Stepwise edits to a nanobody against a Bacillota nucleotidyltransferase domain protein

The target is a polymerase beta nucleotidyltransferase domain-containing protein from Bacillota.

Target sequence: MLLEKILPVLERYNVHTCYLFGSRATGGAGPDSDVDLAVLFFPYDPTVHNLDLQVEMEAALSRTLHPLKVDLVFLQKEKITFRFEVISSGKVIYCRDHDERTDFEDIVVRDYLDFAPFLNRYYREMLEAIEGGEFFAE

Starting nanobody, numbered sequentially rather than by an antibody scheme: EVQLVESGGGVVQPGGSLRLSCVASRITVSRSYMAWYRQTPGNQRDWLATINTDGNTIYADSVKGRFTVSRDNAKNTVYLQMNSLRPEDTALYYCRDIDRGYWGQGTLVTVSS

The predicted pose of the binder on its target:
């Protein structure tokens, strides 16, 4: 249902993969909940896949799904923690070639698994500093 | 050539348990990032879990708390322990060597009353 409506837009903009994430993917959505979409391009080129294109695509998707609001993310622009969040809790609703997508996902999971101990230490140290007033002492 | 052979699939009732095995040859599982994926008919192949060379594990939200990855280095085998199985867990389950991109042939799990 959702895919049938957005597929013309995905094809027009040469999207390789589309994830549904957020509350509609995890089952917490109400009827008015945003439609959270994340996309992959292969090849990815940040000079082409930029903010102007993202705004244009988001507007096209929002017109297609009116009156629902669409929040569109170019997943390849995001930090490793957000990429992992989408992969771990989202759903693939469109994909041209599973090999390129699974290769991308493997890299994200590998990098996140290796990075997670460092990230957890960073957050623990930041929380300890906040509780001690070190970051906000002005 | 690298071979990954999955086994342990079968038919099980909702709420049941299964343990899948992936026996590797020509690679050492303890020196590779190993993963489990699954694919339902007509759908995409989905990531489930990964184990790194240090034995650290990470899981997709849909299986966290129900599935556990482990390995036996002496048998060069990776396991997927599946508990509290649901009908939506029915799928072909694949083992994968992430570093080299190899797939196993898959083993079928059917959760049906």

All structures and outcomes described here are computed predictions, not measurements.

In step 1, the starting design is the template, meaning the best binder so far. Bearing Y33M+N52Y, it is predicted to bind far less strongly. In the template, CDR1 residue Y33 lies against target R110 and D114 and hydrogen bonds to D114, while CDR2 residue N52 rests on target L113. The variant cannot be placed reliably, and the two edits cannot be judged separately.

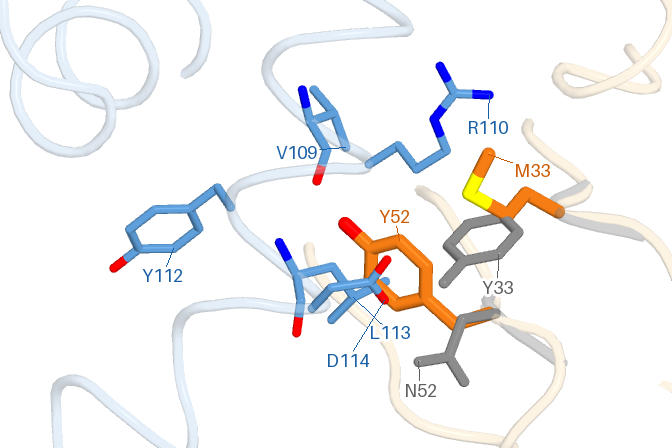
Y33M+N52Y overlaid on the template pose near target R110, L113 and D114, with old side chains gray, new ones orange and target residues blue. The close-ups each come from a single predicted structure, whose polar contacts are dashed; the text counts only contacts that most of the models share.

In step 2, N52D alone sharply decreases the binder's predicted affinity. The contact with target L113 gives way to an uncertain binding mode. Aspartate is about the size of asparagine, so the cost may lie in placing a negative charge near target D114 or in losing the amide.

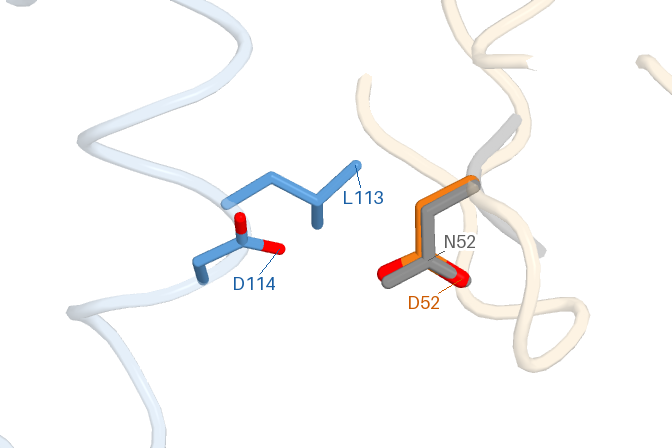
N52D overlaid on the template pose, beside target L113 and D114.

Step 3 tests Y33H+I58Y on the target: a probable large impairment. In the template, CDR2 residue I58 sits in a hydrophobic patch formed by target F84, Y112 and L113. The variant docks differently, with H33 touching target L3 and hydrogen bonding to target E4, while Y58 finds no consistent partner.

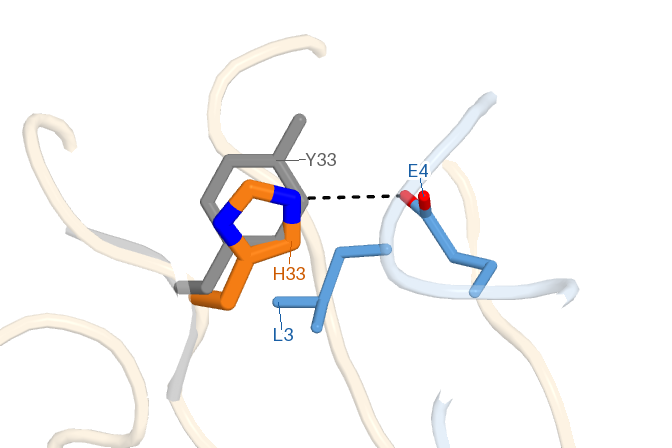
Y33H near target L3 and E4, with the template overlaid on the variant's pose.

In step 4, introducing Y33R+T50S greatly lowers the modelled affinity, and no dependable pose emerges. Arginine would bring a positive charge near target R110, and serine lacks the methyl group that may help CDR2 residue T50 fit against target V109. Either could contribute.

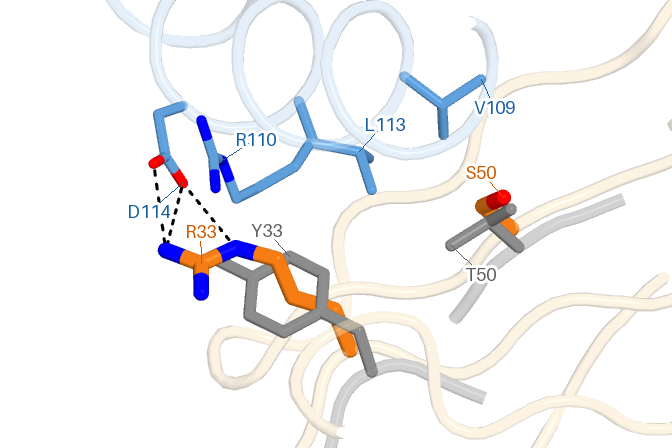
Y33R+T50S with target V109, R110, L113 and D114.

In step 5, relative to the template, Y33W+T57S makes the predicted interaction much weaker, with no clear docking geometry. Binder T57 in CDR2 only grazes target L113. Tryptophan keeps position 33 aromatic but is bulkier and lacks the hydroxyl, a plausible cause that this pair does not isolate.

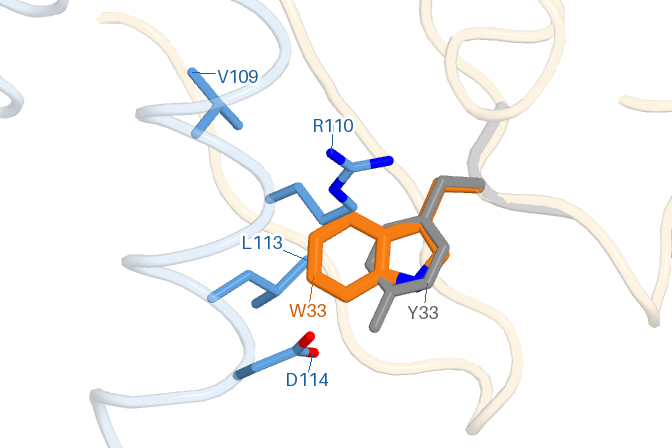
Y33W overlaid on the template pose, near target R110, L113 and D114.

In step 6, of the template and the Y33G+I58R variant, the better predicted binder is the template, by far. The variant has no settled placement. Glycine removes the ring lying on target R110, and arginine puts a charge where I58 met hydrophobic target side chains, so both edits may hurt.

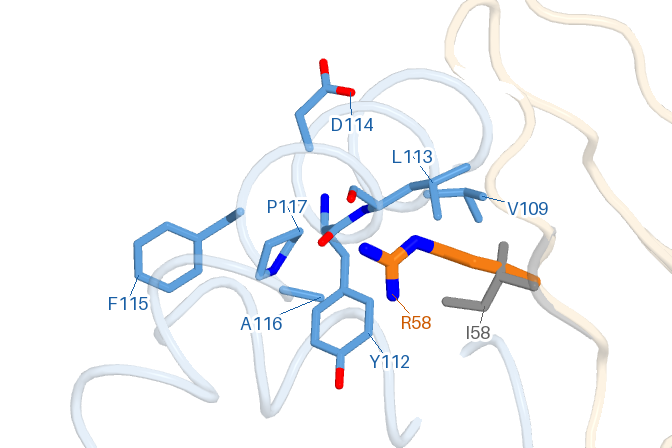
I58R overlaid on the template pose, near target V109, Y112 and L113.

Bearing Y33D+N52Y in step 7, the binder is expected to bind far less strongly, and its position is unresolved. Aspartate would face target D114 with a like charge instead of a hydrogen bond donor, while tyrosine at binder position 52 may crowd target L113.

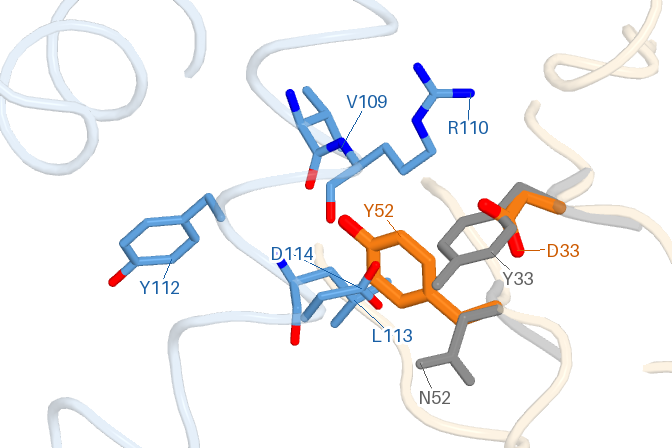
Y33D+N52Y overlaid on the template pose, near target R110, L113 and D114.

In step 8, the Y33T edit greatly decreases computed affinity and leaves no trustworthy pose. Replacing Y33 is therefore damaging on its own. Threonine has a hydroxyl but is probably too short to reach target D114 or cover target R110.

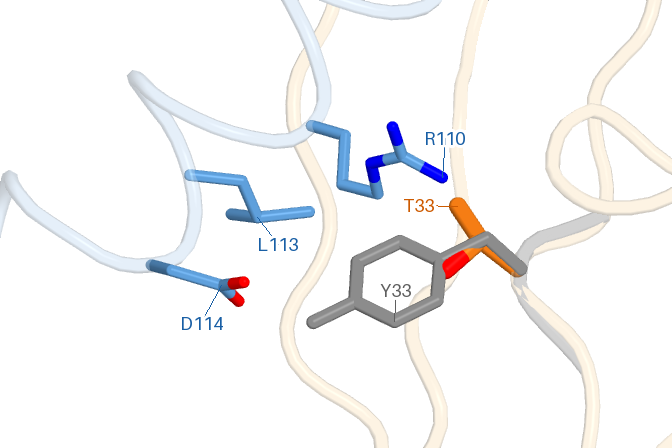
Y33T overlaid on the template pose, with target R110, L113 and D114.

Step 9 tests Y59L+I98V on the target: a probable improvement. Binder position 59 in CDR2 still only brushes target F84 and S88, and the smaller V98 in CDR3 still rests on target D106. Elsewhere, framework residue D61 gains hydrogen bonding to target S88, which suggests better seating, although neither edit can be credited alone. This variant becomes the template.

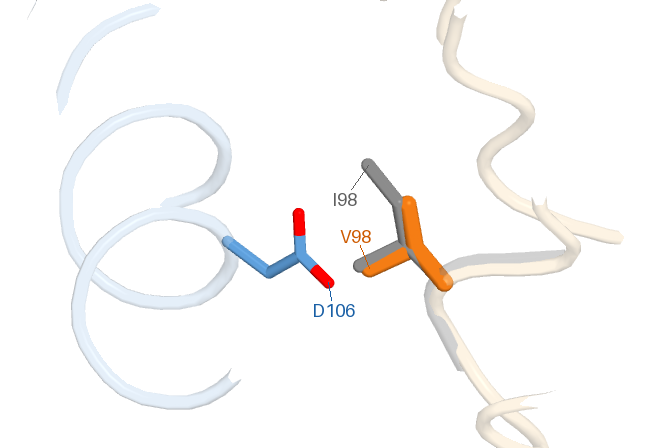
I98V beside target D106.

In step 10, introducing R96K raises the predicted affinity. Like arginine, lysine at this CDR3 position forms salt bridges with target D103 and D106, though it loses arginine's packing against D106. It may fit this acidic helical surface more easily, but the contacts do not explain the gain. The template now carries Y59L+R96K+I98V.

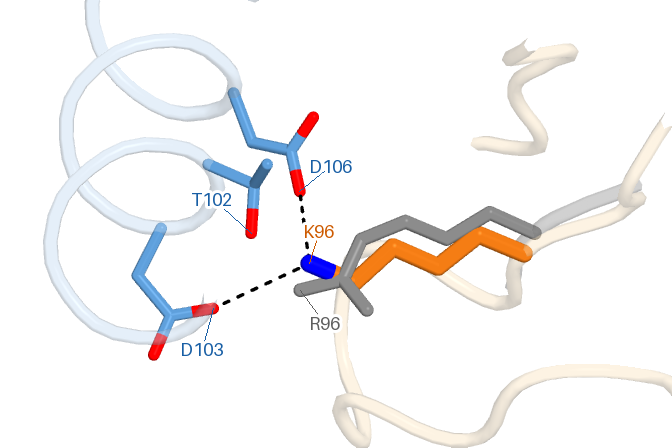
R96K with target T102, D103 and D106.

In step 11, relative to this template, Y33F makes the modelled interaction much weaker. Phenylalanine still lies against target R110, but the hydrogen bond to target D114 is lost and the binder shifts. Since only the hydroxyl is removed, that bond appears to be an important anchor.

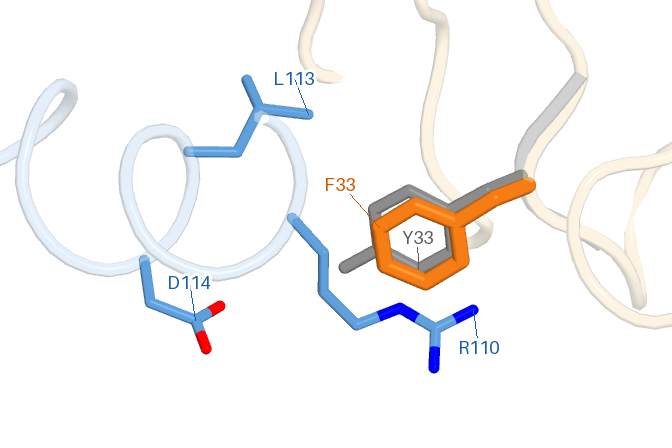
Y33F with target R110, L113 and D114.

In step 12, between the template and the T50L+K96N variant, the prediction strongly favors the template. The variant adopts another pose, with L50 against target E4 and L7 rather than V109, and N96 without a lasting contact. Loss of the salt bridges to target D103 and D106, extra bulk at binder position 50, or both may be responsible.

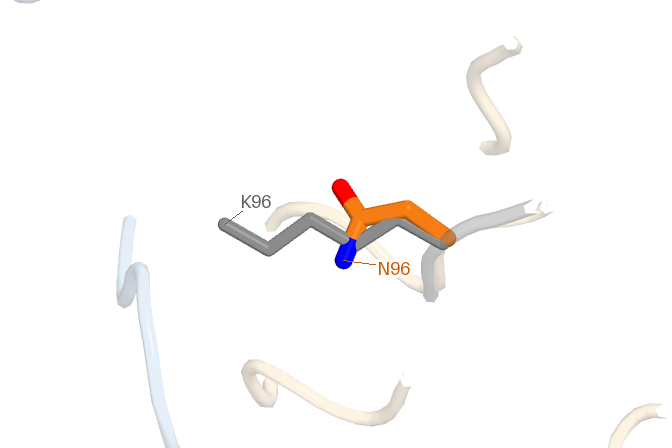
K96N with the template overlaid on the variant's pose and no target residue near enough to draw.

Bearing Y33E in step 13, the binder is predicted to bind far less strongly and has no well-defined pose. Glutamate could in principle pair with target R110, but it lacks the ring and hydroxyl and would probably repel target D114.

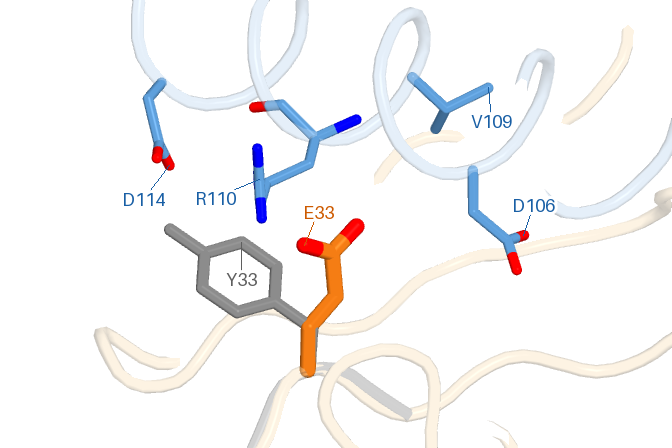
Y33E overlaid on the template pose, near target R110 and D114.

In step 14, the V98R edit decreases the binder's expected affinity. Arginine keeps the contact with target D106 and also reaches target R110. Repulsion between the two arginines plausibly outweighs the added contact.

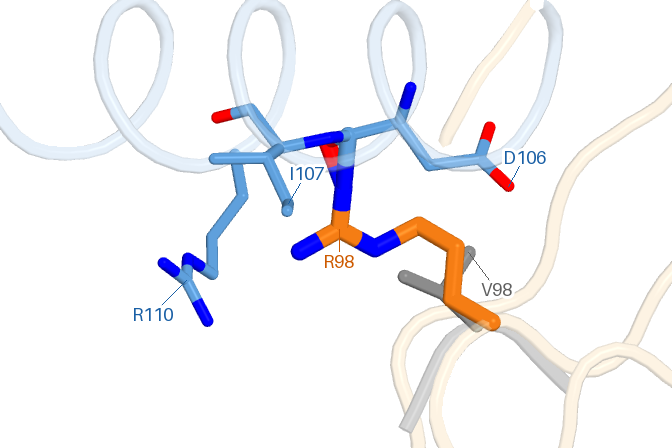
V98R with target D106, I107 and R110.

Step 15 tests N52V+V98K on the target: a probable large impairment. The variant cannot be positioned with confidence. Valine removes the binder's amide beside target L113, and lysine, replacing a small contact with target D106, may be repelled by target R110. Their shares of the loss are unknown.

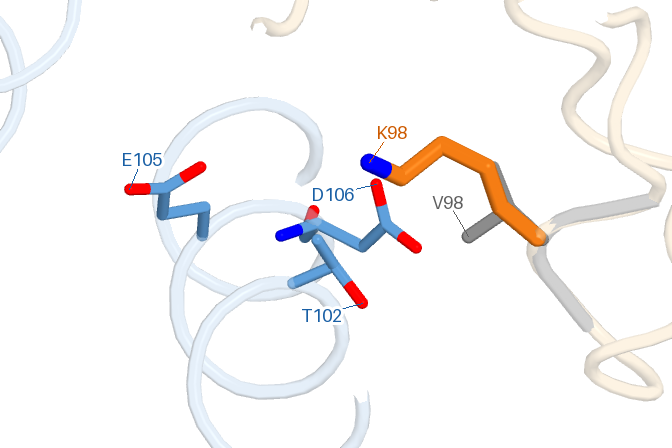
V98K overlaid on the template pose, near target T102, E105 and D106.

In step 16, introducing Y33T+I58Q steeply lowers computed affinity, and no reliable complex results. Y33T was already very costly alone in the starting design, so this says little about placing a polar glutamine against target F84, Y112 and L113.

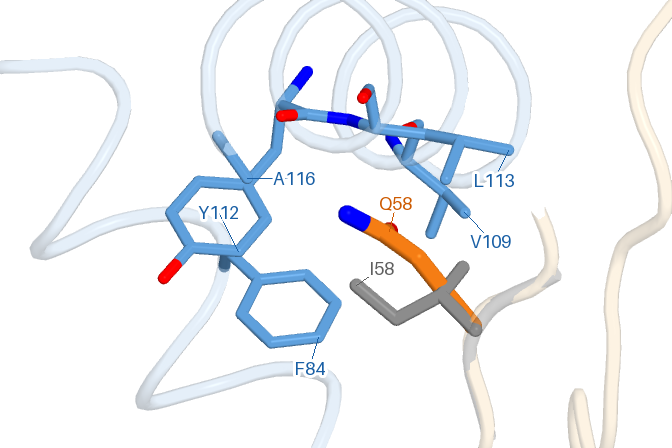
I58Q overlaid on the template pose, near target F84, Y112 and L113.

In step 17, relative to the template, I58L leaves the predicted interaction about as strong. Leucine keeps the contacts with target F84, Y112 and L113 and adds target V109, suggesting that this hydrophobic patch accepts either isomer. The edit is not carried forward.

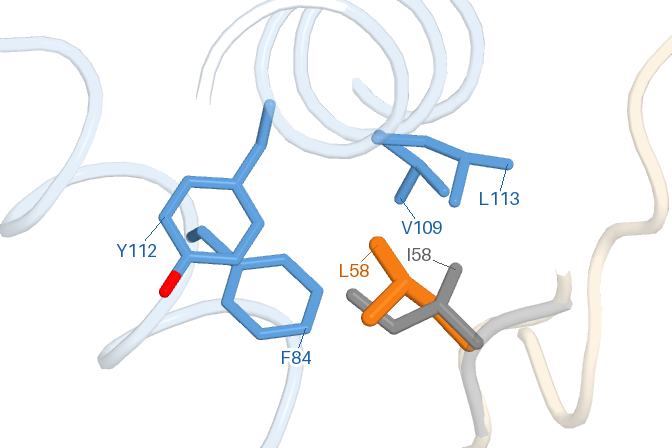
I58L with target F84, V109, Y112 and L113.

In step 18, of the template and the N52L variant, the template is by far the better modelled binder. Leucine might seem a natural partner for target L113, yet the variant finds no convincing pose. Together with N52D, this suggests a need for the small, neutral amide, which the contact with L113 alone does not explain.

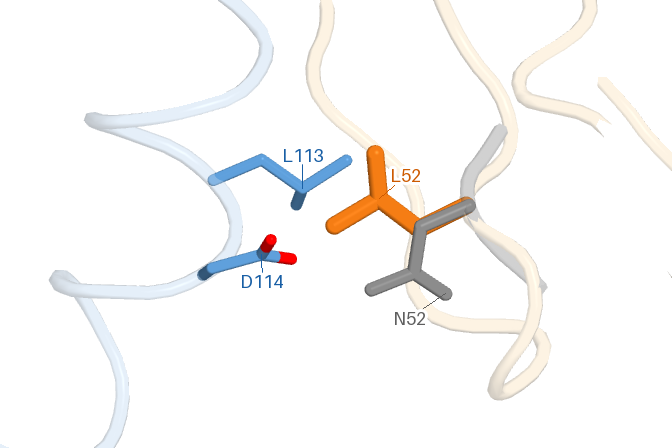
N52L overlaid on the template pose, beside target L113 and D114.

The best design overall is Y59L+R96K+I98V, from step 10, which has a confidently modelled interface and is predicted to bind far better than the starting nanobody.

Final sequence: EVQLVESGGGVVQPGGSLRLSCVASRITVSRSYMAWYRQTPGNQRDWLATINTDGNTILADSVKGRFTVSRDNAKNTVYLQMNSLRPEDTALYYCKDVDRGYWGQGTLVTVSS

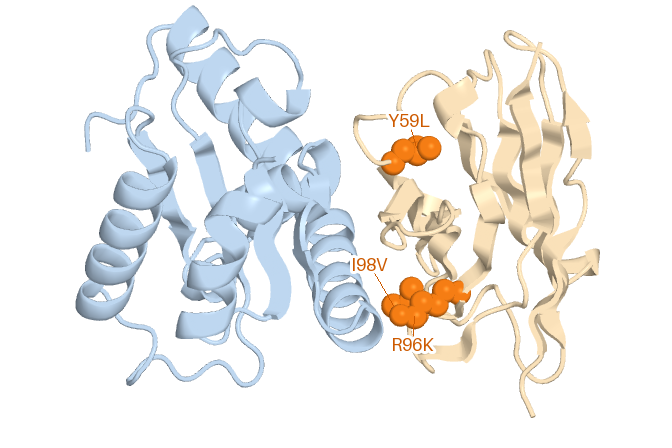
The whole final complex, with the target pale blue, the binder pale orange and the Y59L+R96K+I98V side chains as orange spheres.

The predictions favor a binder that complements the target's helical surface from T102 to D114. Binder position 33 needs tyrosine, with its ring on target R110 and its hydroxyl bonded to target D114, and position 52 does best as asparagine. Position 96 suits a positive charge facing target D103 and D106, with lysine preferred to arginine. Isoleucine or leucine at position 58 covers target F84, Y112 and L113. The compact T50 and V98 rest on target V109 and D106, respectively, although position 50 was never edited alone and V98 arrived together with L59.

Unedited framework residues carry much of the remaining interface, so their preferences are untested. Binder W47 lies on target F84, S88 and V109, Y37 hydrogen bonds to target T102 and D106, and D61 hydrogen bonds to target S88. Binder Q44 meets target V92 and C95, R45 meets target R101, and W103 meets target T102.

The predictions argue against replacing binder Y33 or N52, even conservatively, and against a positive charge at position 98, near target R110. Less firmly, because the evidence comes from paired edits, they disfavor removing the charge at position 96, resizing T50, or placing polar or aromatic side chains at position 58.